# A nanobody against a betaproteobacterial DUF4431 protein

A histidine in a loop of the target, a DUF4431 domain-containing protein from Betaproteobacteria, meets several side chains of the starting nanobody's CDR3. Its ring offers both a flat face and hydrogen-bonding nitrogens. All structures and binding effects described here are computed, not measured.

Target sequence: MTFLRFALLAAFSLAPAARAADCLHYAGAPLTLTGTVTLKTFYGPPNYGESPKTDAREVQAVLVLPKPICVAANPQTEEEAETGQRLITLVPPAGVRFKPYQGKTVVLTGTLFHAITGHHHTPVLMEVTRVTLK

Starting nanobody: QVQLVESGGGLVQPGGSLRLSCAASGFTISILANYWVRQAPGKGPEWLSHMDAEDDSAKYTDSVKGRFTISRDNAKNTLYLQMNSLKPDDTAVYYCVADFLSPRRFDYWGQGTQVTVSS

Structure prediction before any mutation:
């Protein structure tokens, strides 16, 4: 019986180095973000960009951050860690639209969540509870 | 709880008109994107028209553009589809669909309303 030895090249994927505990969190206590509101158009259903001639176009409000953020993973909700996030899709509170804030700097209070569905066009989103014009 | 209830379907002759309604409860329709989708027998769903939460512009697929009009009455929490110049090819079940951006919800579909265009 002849044993063939295969040399397996293990690609070492570097886990991100542990950062100081300054990453934001999903869910939990509300937090604040400051940035500029813009309206962006994204590909919508049925195929979310895989059929660009026939897919719907969805307009969503997005907060443009002056500096990227990181968000730590939440194992309880299976929400993945994210880094380098500058664009945060905004879920408005009842009775609020973001269109009047387009091009303006705001301070938003709310909770972060990770993208789940095709309608979630940025990896990190915010359920907004308060909007203050800066 | 969250509900979408379509109404206004029925039998109509070619060239006729119908107005569909979608009454929403348990959430505020104006903070979401809202779609009309139809499914004809033996065919896949067709996403016909929608309004986005952040603007009032209506969008349409080519097959209905110029004949159908989507509108939203925020005070009544209701979405509408005015269908004019109906053709036999418009025969389908018509669904109202709300796009929930919330982390704990997928799209909600109503039960549908039957539209039949026939002599």

Numbering runs sequentially along each chain, without an antibody scheme. Substitutions are always in the nanobody, and each variant is made from and compared with the best design so far.

## 1. D107H

D107 in CDR3 hydrogen-bonds to that histidine, the target's H119. With histidine in its place, predicted binding is far weaker. No reliable pose emerges, but the result suggests that H119 favors a carboxylate partner here.

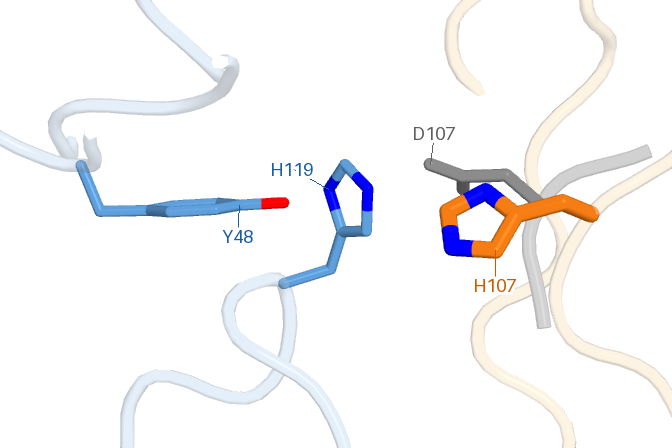
D107H near target Y48 and H119, with the old side chain gray, the new one orange and target residues blue. Throughout, dashed lines are the polar contacts of just the one model drawn; the text follows the consensus of the predictions, so the two can differ.

## 2. D99E/R104M

In CDR3, D99 touches and hydrogen-bonds to target H119, close to the like charge of target E58; R104 has no steady partner. The pair is predicted to be harmless but brings no gain. E99 preserves both the contacts and the probable repulsion, while M104 only grazes target I116.

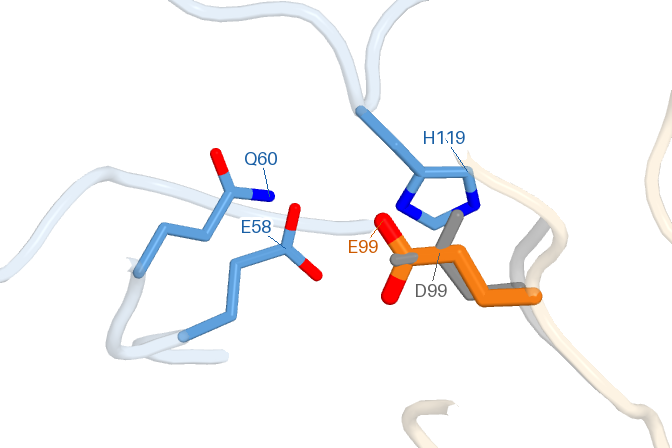
D99E with target E58, Q60 and H119.

## 3. I31Y/E54R/L101K

I31 in CDR1 brushes target A94 and G95. E54 in CDR2 lies against target L39, A61, R97 and F98, hydrogen-bonding to the backbone of F98 and K99. L101 in CDR3 contacts target Q60, V91 and H119, with a backbone hydrogen bond to H120.

The variant is predicted to bind far worse and cannot be placed with confidence. Reversing a charge beside target R97 and charging a nonpolar contact are both plausible causes.

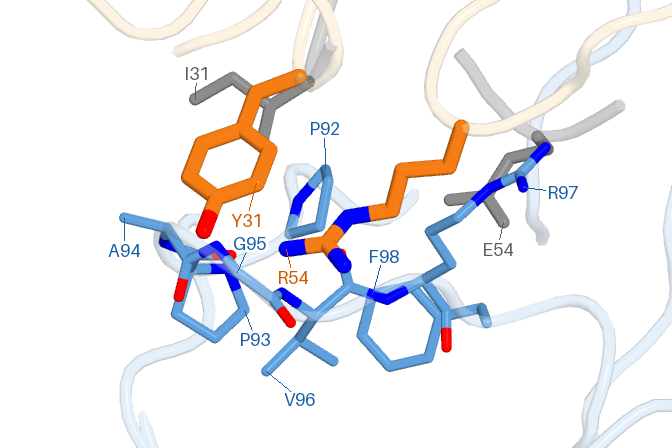
E54R and I31Y laid onto the earlier pose, with target residues P92 through F98.

## 4. D99I

D99 sits between its hydrogen-bond partner, target H119, and the acidic target E58. Isoleucine is predicted to be highly advantageous, and this becomes the best design so far. I99 rests against H119 without a hydrogen bond. Since glutamate brought no gain, removing the negative charge near E58 while still covering the ring probably explains the benefit.

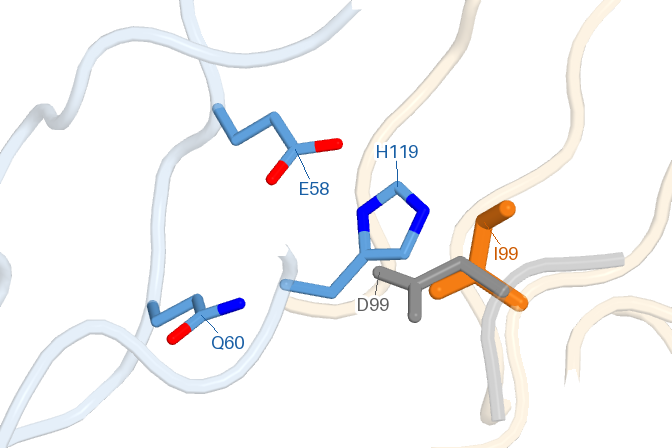
D99I with target E58, Q60 and H119.

## 5. S102R

S102 in CDR3 hydrogen-bonds to target E127. With arginine, predicted binding is weaker. R102 forms a salt bridge with E127, while the nanobody's P103 loses touch with that residue. The contacts do not clearly explain the decline.

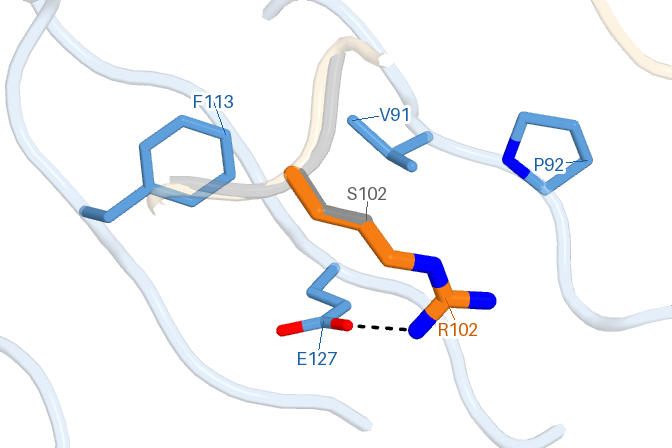
S102R with target V91, P92, F113 and E127.

## 6. I31D/S102R/R105D

I31 skims target P92, A94 and G95, S102 bonds to target E127, and R105 in CDR3 has no steady contact. This combination is predicted to bind better and is carried forward.

D31 settles against A94 and hydrogen-bonds to the G95 backbone, R102 touches E127 without a salt bridge, and D105 stays free. Because S102R alone was unfavorable, the gain appears to depend on one or both aspartates, with the new backbone bond the most visible candidate.

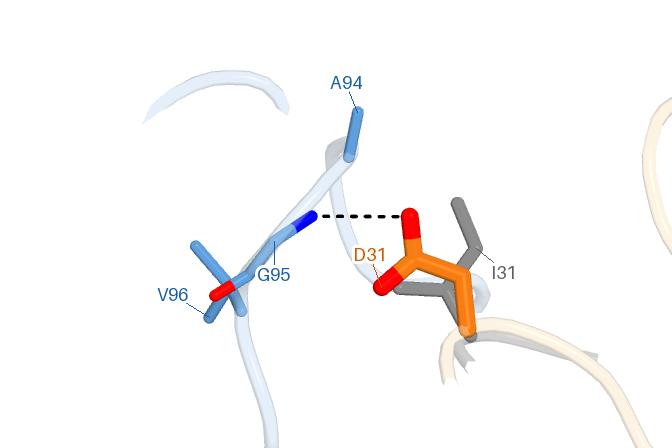
I31D with target A94, G95 and V96.

## 7. S30W

S30 in CDR1 makes only glancing contact with target R97. Tryptophan is predicted to be tolerated, without advantage. W30 lies against R97 and hydrogen-bonds to it through the backbone, but such contacts at the rim may be too exposed to matter.

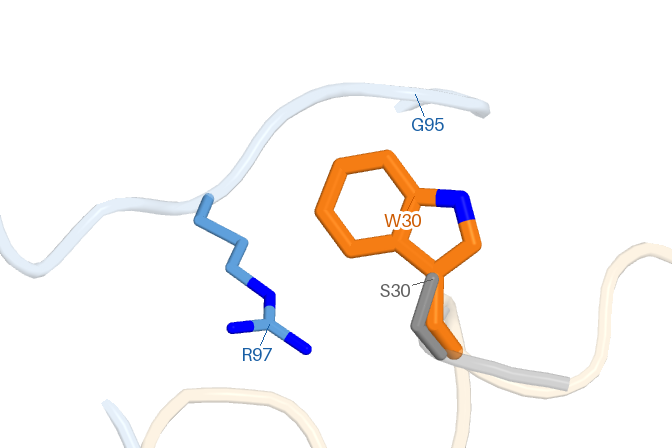
S30W with target G95 and R97.

## 8. A53V/P103R

A53 in CDR2 makes a backbone hydrogen bond with target R97, and P103 in CDR3 rests on target F113. Predicted binding is about the same. R103 keeps F113, bonds to target T77 and E127, and forms a salt bridge with target E79. V53 touches R97 without the hydrogen bond, and the nanobody's D56 loses its salt bridge to R97. Gains and losses may cancel.

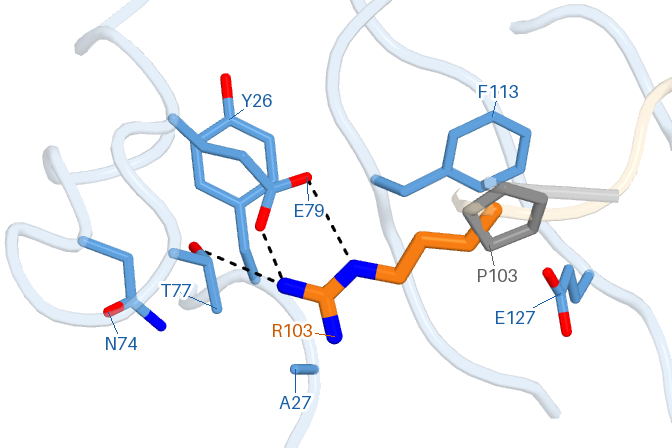
P103R with target residues including T77, E79, F113 and E127.

## 9. S30P/P103T/D105R

S30 grazes target R97, P103 touches target F113, and D105 has no steady partner. Together the substitutions are predicted to be harmful. P30 gains a backbone bond to R97, T103 retains F113, R105 brushes target T117, and the nanobody's R102 forms a salt bridge with target E127. These contacts do not account for the loss.

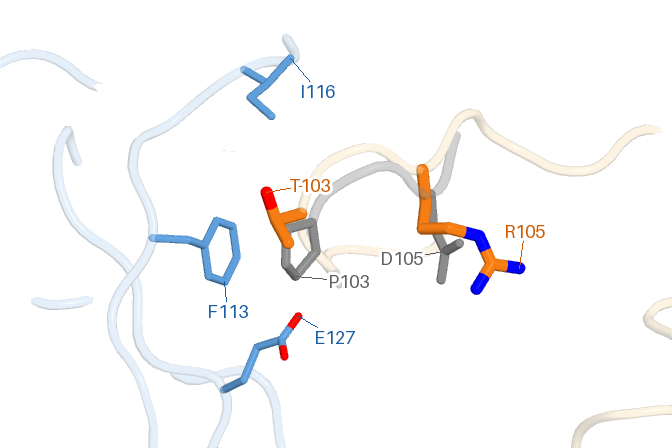
P103T and D105R with target F113, I116 and E127.

## 10. P103G/D107E

P103 leans on target F113, and D107 hydrogen-bonds to target H119. The pair is predicted to be helpful and gives the best design so far.

E107 keeps the hydrogen bond and also lies against H119. G103 has no steady contact, but the nanobody's R102 now covers F113 and forms a salt bridge with target E127, while its F106 gains contact with target I116. A more flexible loop, a longer acid, or both may be responsible.

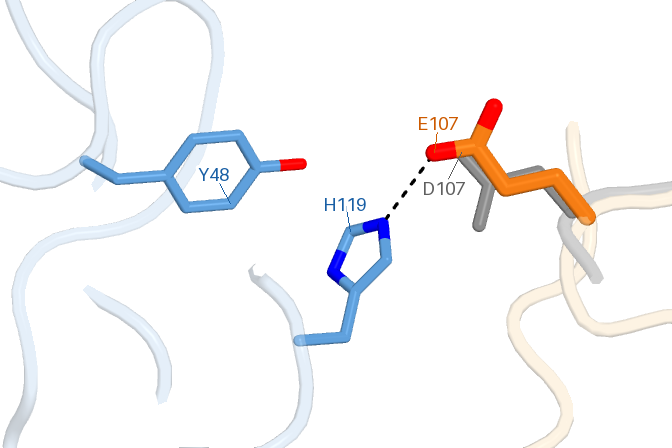
D107E with target Y48 and H119.

## 11. Y35R

Y35 in CDR1 contacts target P45, A56 and E58, and hydrogen-bonds to E58. Arginine is predicted to be severely damaging. R35 retains only P45 and forms no salt bridge with E58. The nanobody's framework W47 shifts off target P45 and P46, and its H50 loses a bond to the target R57 backbone. The tyrosine ring seems to hold this patch in register.

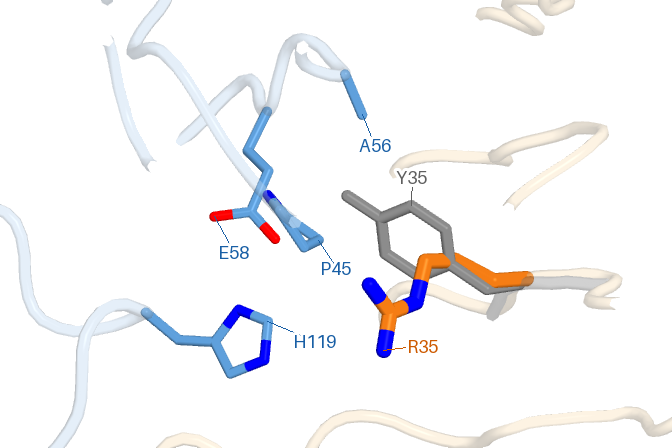
Y35R with target P45, A56, E58 and H119.

## 12. D52K

D52 in CDR2 sits against target E58 and V59, hydrogen-bonding to the V59 backbone. Predicted binding is much weaker with lysine, and no dependable pose is found. Although E58 is acidic, this position probably needs a short hydrogen-bond acceptor more than an opposite charge.

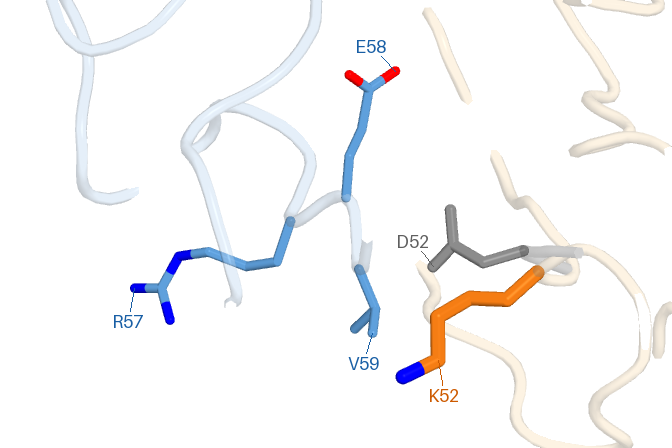
D52K laid onto the earlier pose, with target R57, E58 and V59.

## 13. E54Y

E54 lies among target L39, A61, R97 and F98, bonding to the backbone of F98 and K99. The tyrosine variant is predicted to bind worse. Y54 adds contacts with target V59 and Q60 and bonds to the target L90 backbone, but gives up R97 and the original hydrogen bonds, which are probably worth more.

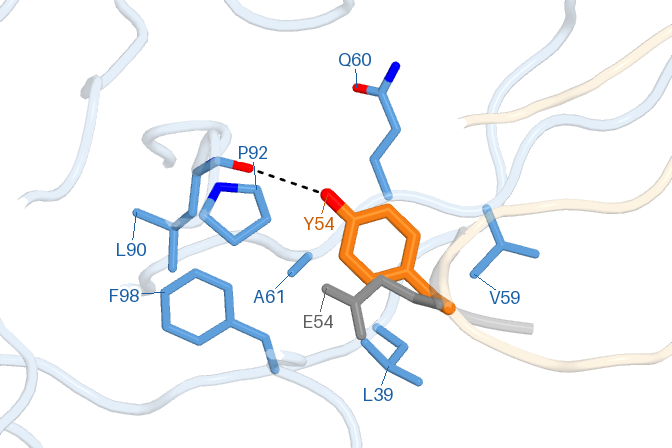
E54Y with target residues including L39, V59, L90 and F98.

## 14. S30Q/A53D

S30 lightly touches target R97, to which A53 hydrogen-bonds through its backbone. The pair leaves predicted binding essentially unchanged. Q30 and D53 reproduce those contacts, and D53 forms no salt bridge, suggesting that neither side chain contributes much.

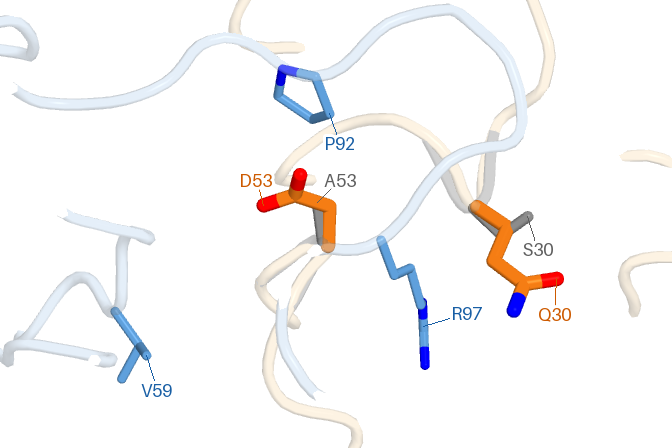
A53D and S30Q with target V59, P92 and R97.

## 15. E54W

E54 holds the backbone of target F98 and K99 from beside target R97. Tryptophan is predicted to be harmful. W54 contacts target L39, V59, Q60 and P92 and bonds to the V59 backbone. Like tyrosine, it abandons the glutamate's hydrogen bonds, and aromatic bulk apparently cannot compensate.

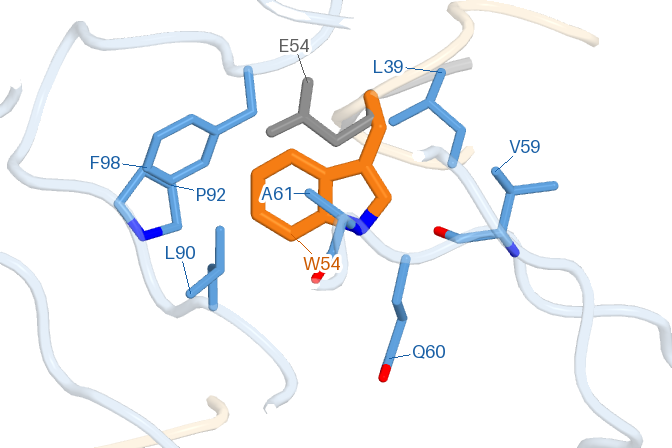
E54W with target residues including L39, V59, P92 and F98.

## 16. L101M

L101 nestles against target V91, H119 and H120, with a backbone hydrogen bond to H120. Methionine is predicted to be harmless, though no better. It keeps all these contacts, as might be expected of a nonpolar side chain of similar size.

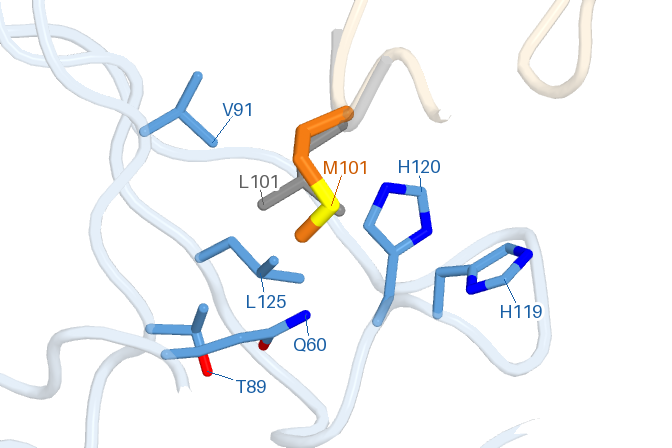
L101M with target residues including V91, H119 and H120.

## 17. A53P

A53 engages target R97 through a backbone hydrogen bond. With proline, predicted binding holds steady. P53 touches R97 but loses the bond, as valine did, so that bond appears dispensable.

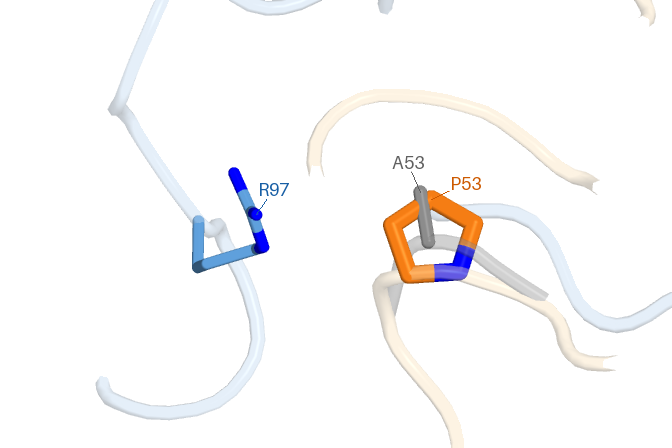
A53P with target R97.

## 18. D31N/A53G/R102E

D31 contacts target A94 and the G95 backbone, A53 bonds to target R97, and R102 spans target F113 and E127, forming a salt bridge with the latter. The variant is predicted to bind worse. N31 loses its hydrogen bond, G53 keeps its own, and E102 leaves F113 and brings a like charge to E127. The changes at 31 and 102 are the likelier causes, though neither is isolated.

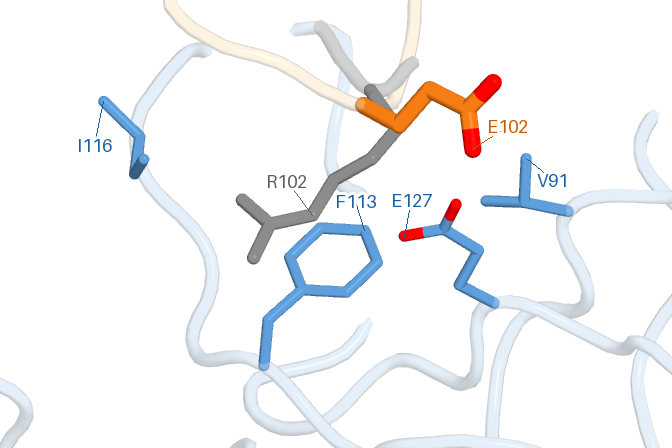
R102E with target V91, F113, I116 and E127.

## The resulting design

Variant 10 is the best overall. It carries I31D/D99I/S102R/P103G/R105D/D107E and is predicted to bind far better than the starting nanobody.

Final sequence: QVQLVESGGGLVQPGGSLRLSCAASGFTISDLANYWVRQAPGKGPEWLSHMDAEDDSAKYTDSVKGRFTISRDNAKNTLYLQMNSLKPDDTAVYYCVAIFLRGRDFEYWGQGTQVTVSS

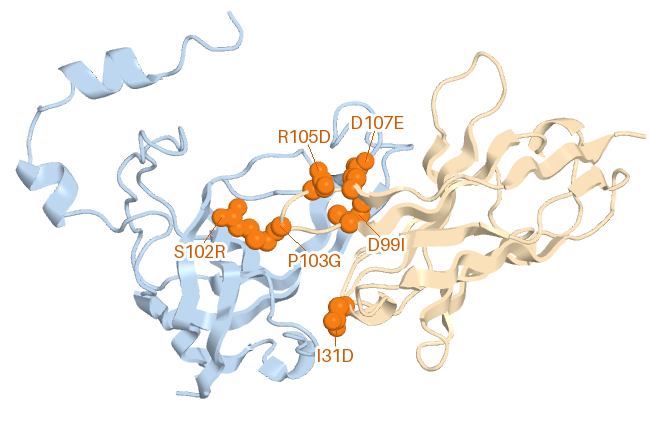
The final complex, with the target pale blue, the nanobody pale orange and side chains that differ from the start as orange spheres.

## What the target favors

Around target H119, the predictions favor nonpolar side chains at nanobody positions 99 and 101 and an acid at 107. Isoleucine at 99 gives the clearest single gain, and either leucine or methionine suits 101.

Elsewhere they favor the nanobody's Y35 against target P45 and E58, and acids that accept hydrogen bonds from the target backbone: D52, E54 and, less certainly, D31. R102 against target F113 and E127 is favored only in combination with other changes. Positions 30 and 53 are permissive.

The predictions disfavor an acid at 99, histidine at 107, arginine at 35, lysine at 52 and large aromatics at 54. On this surface, an added salt bridge or broader packing does not ensure stronger predicted binding, particularly when an existing hydrogen bond is lost.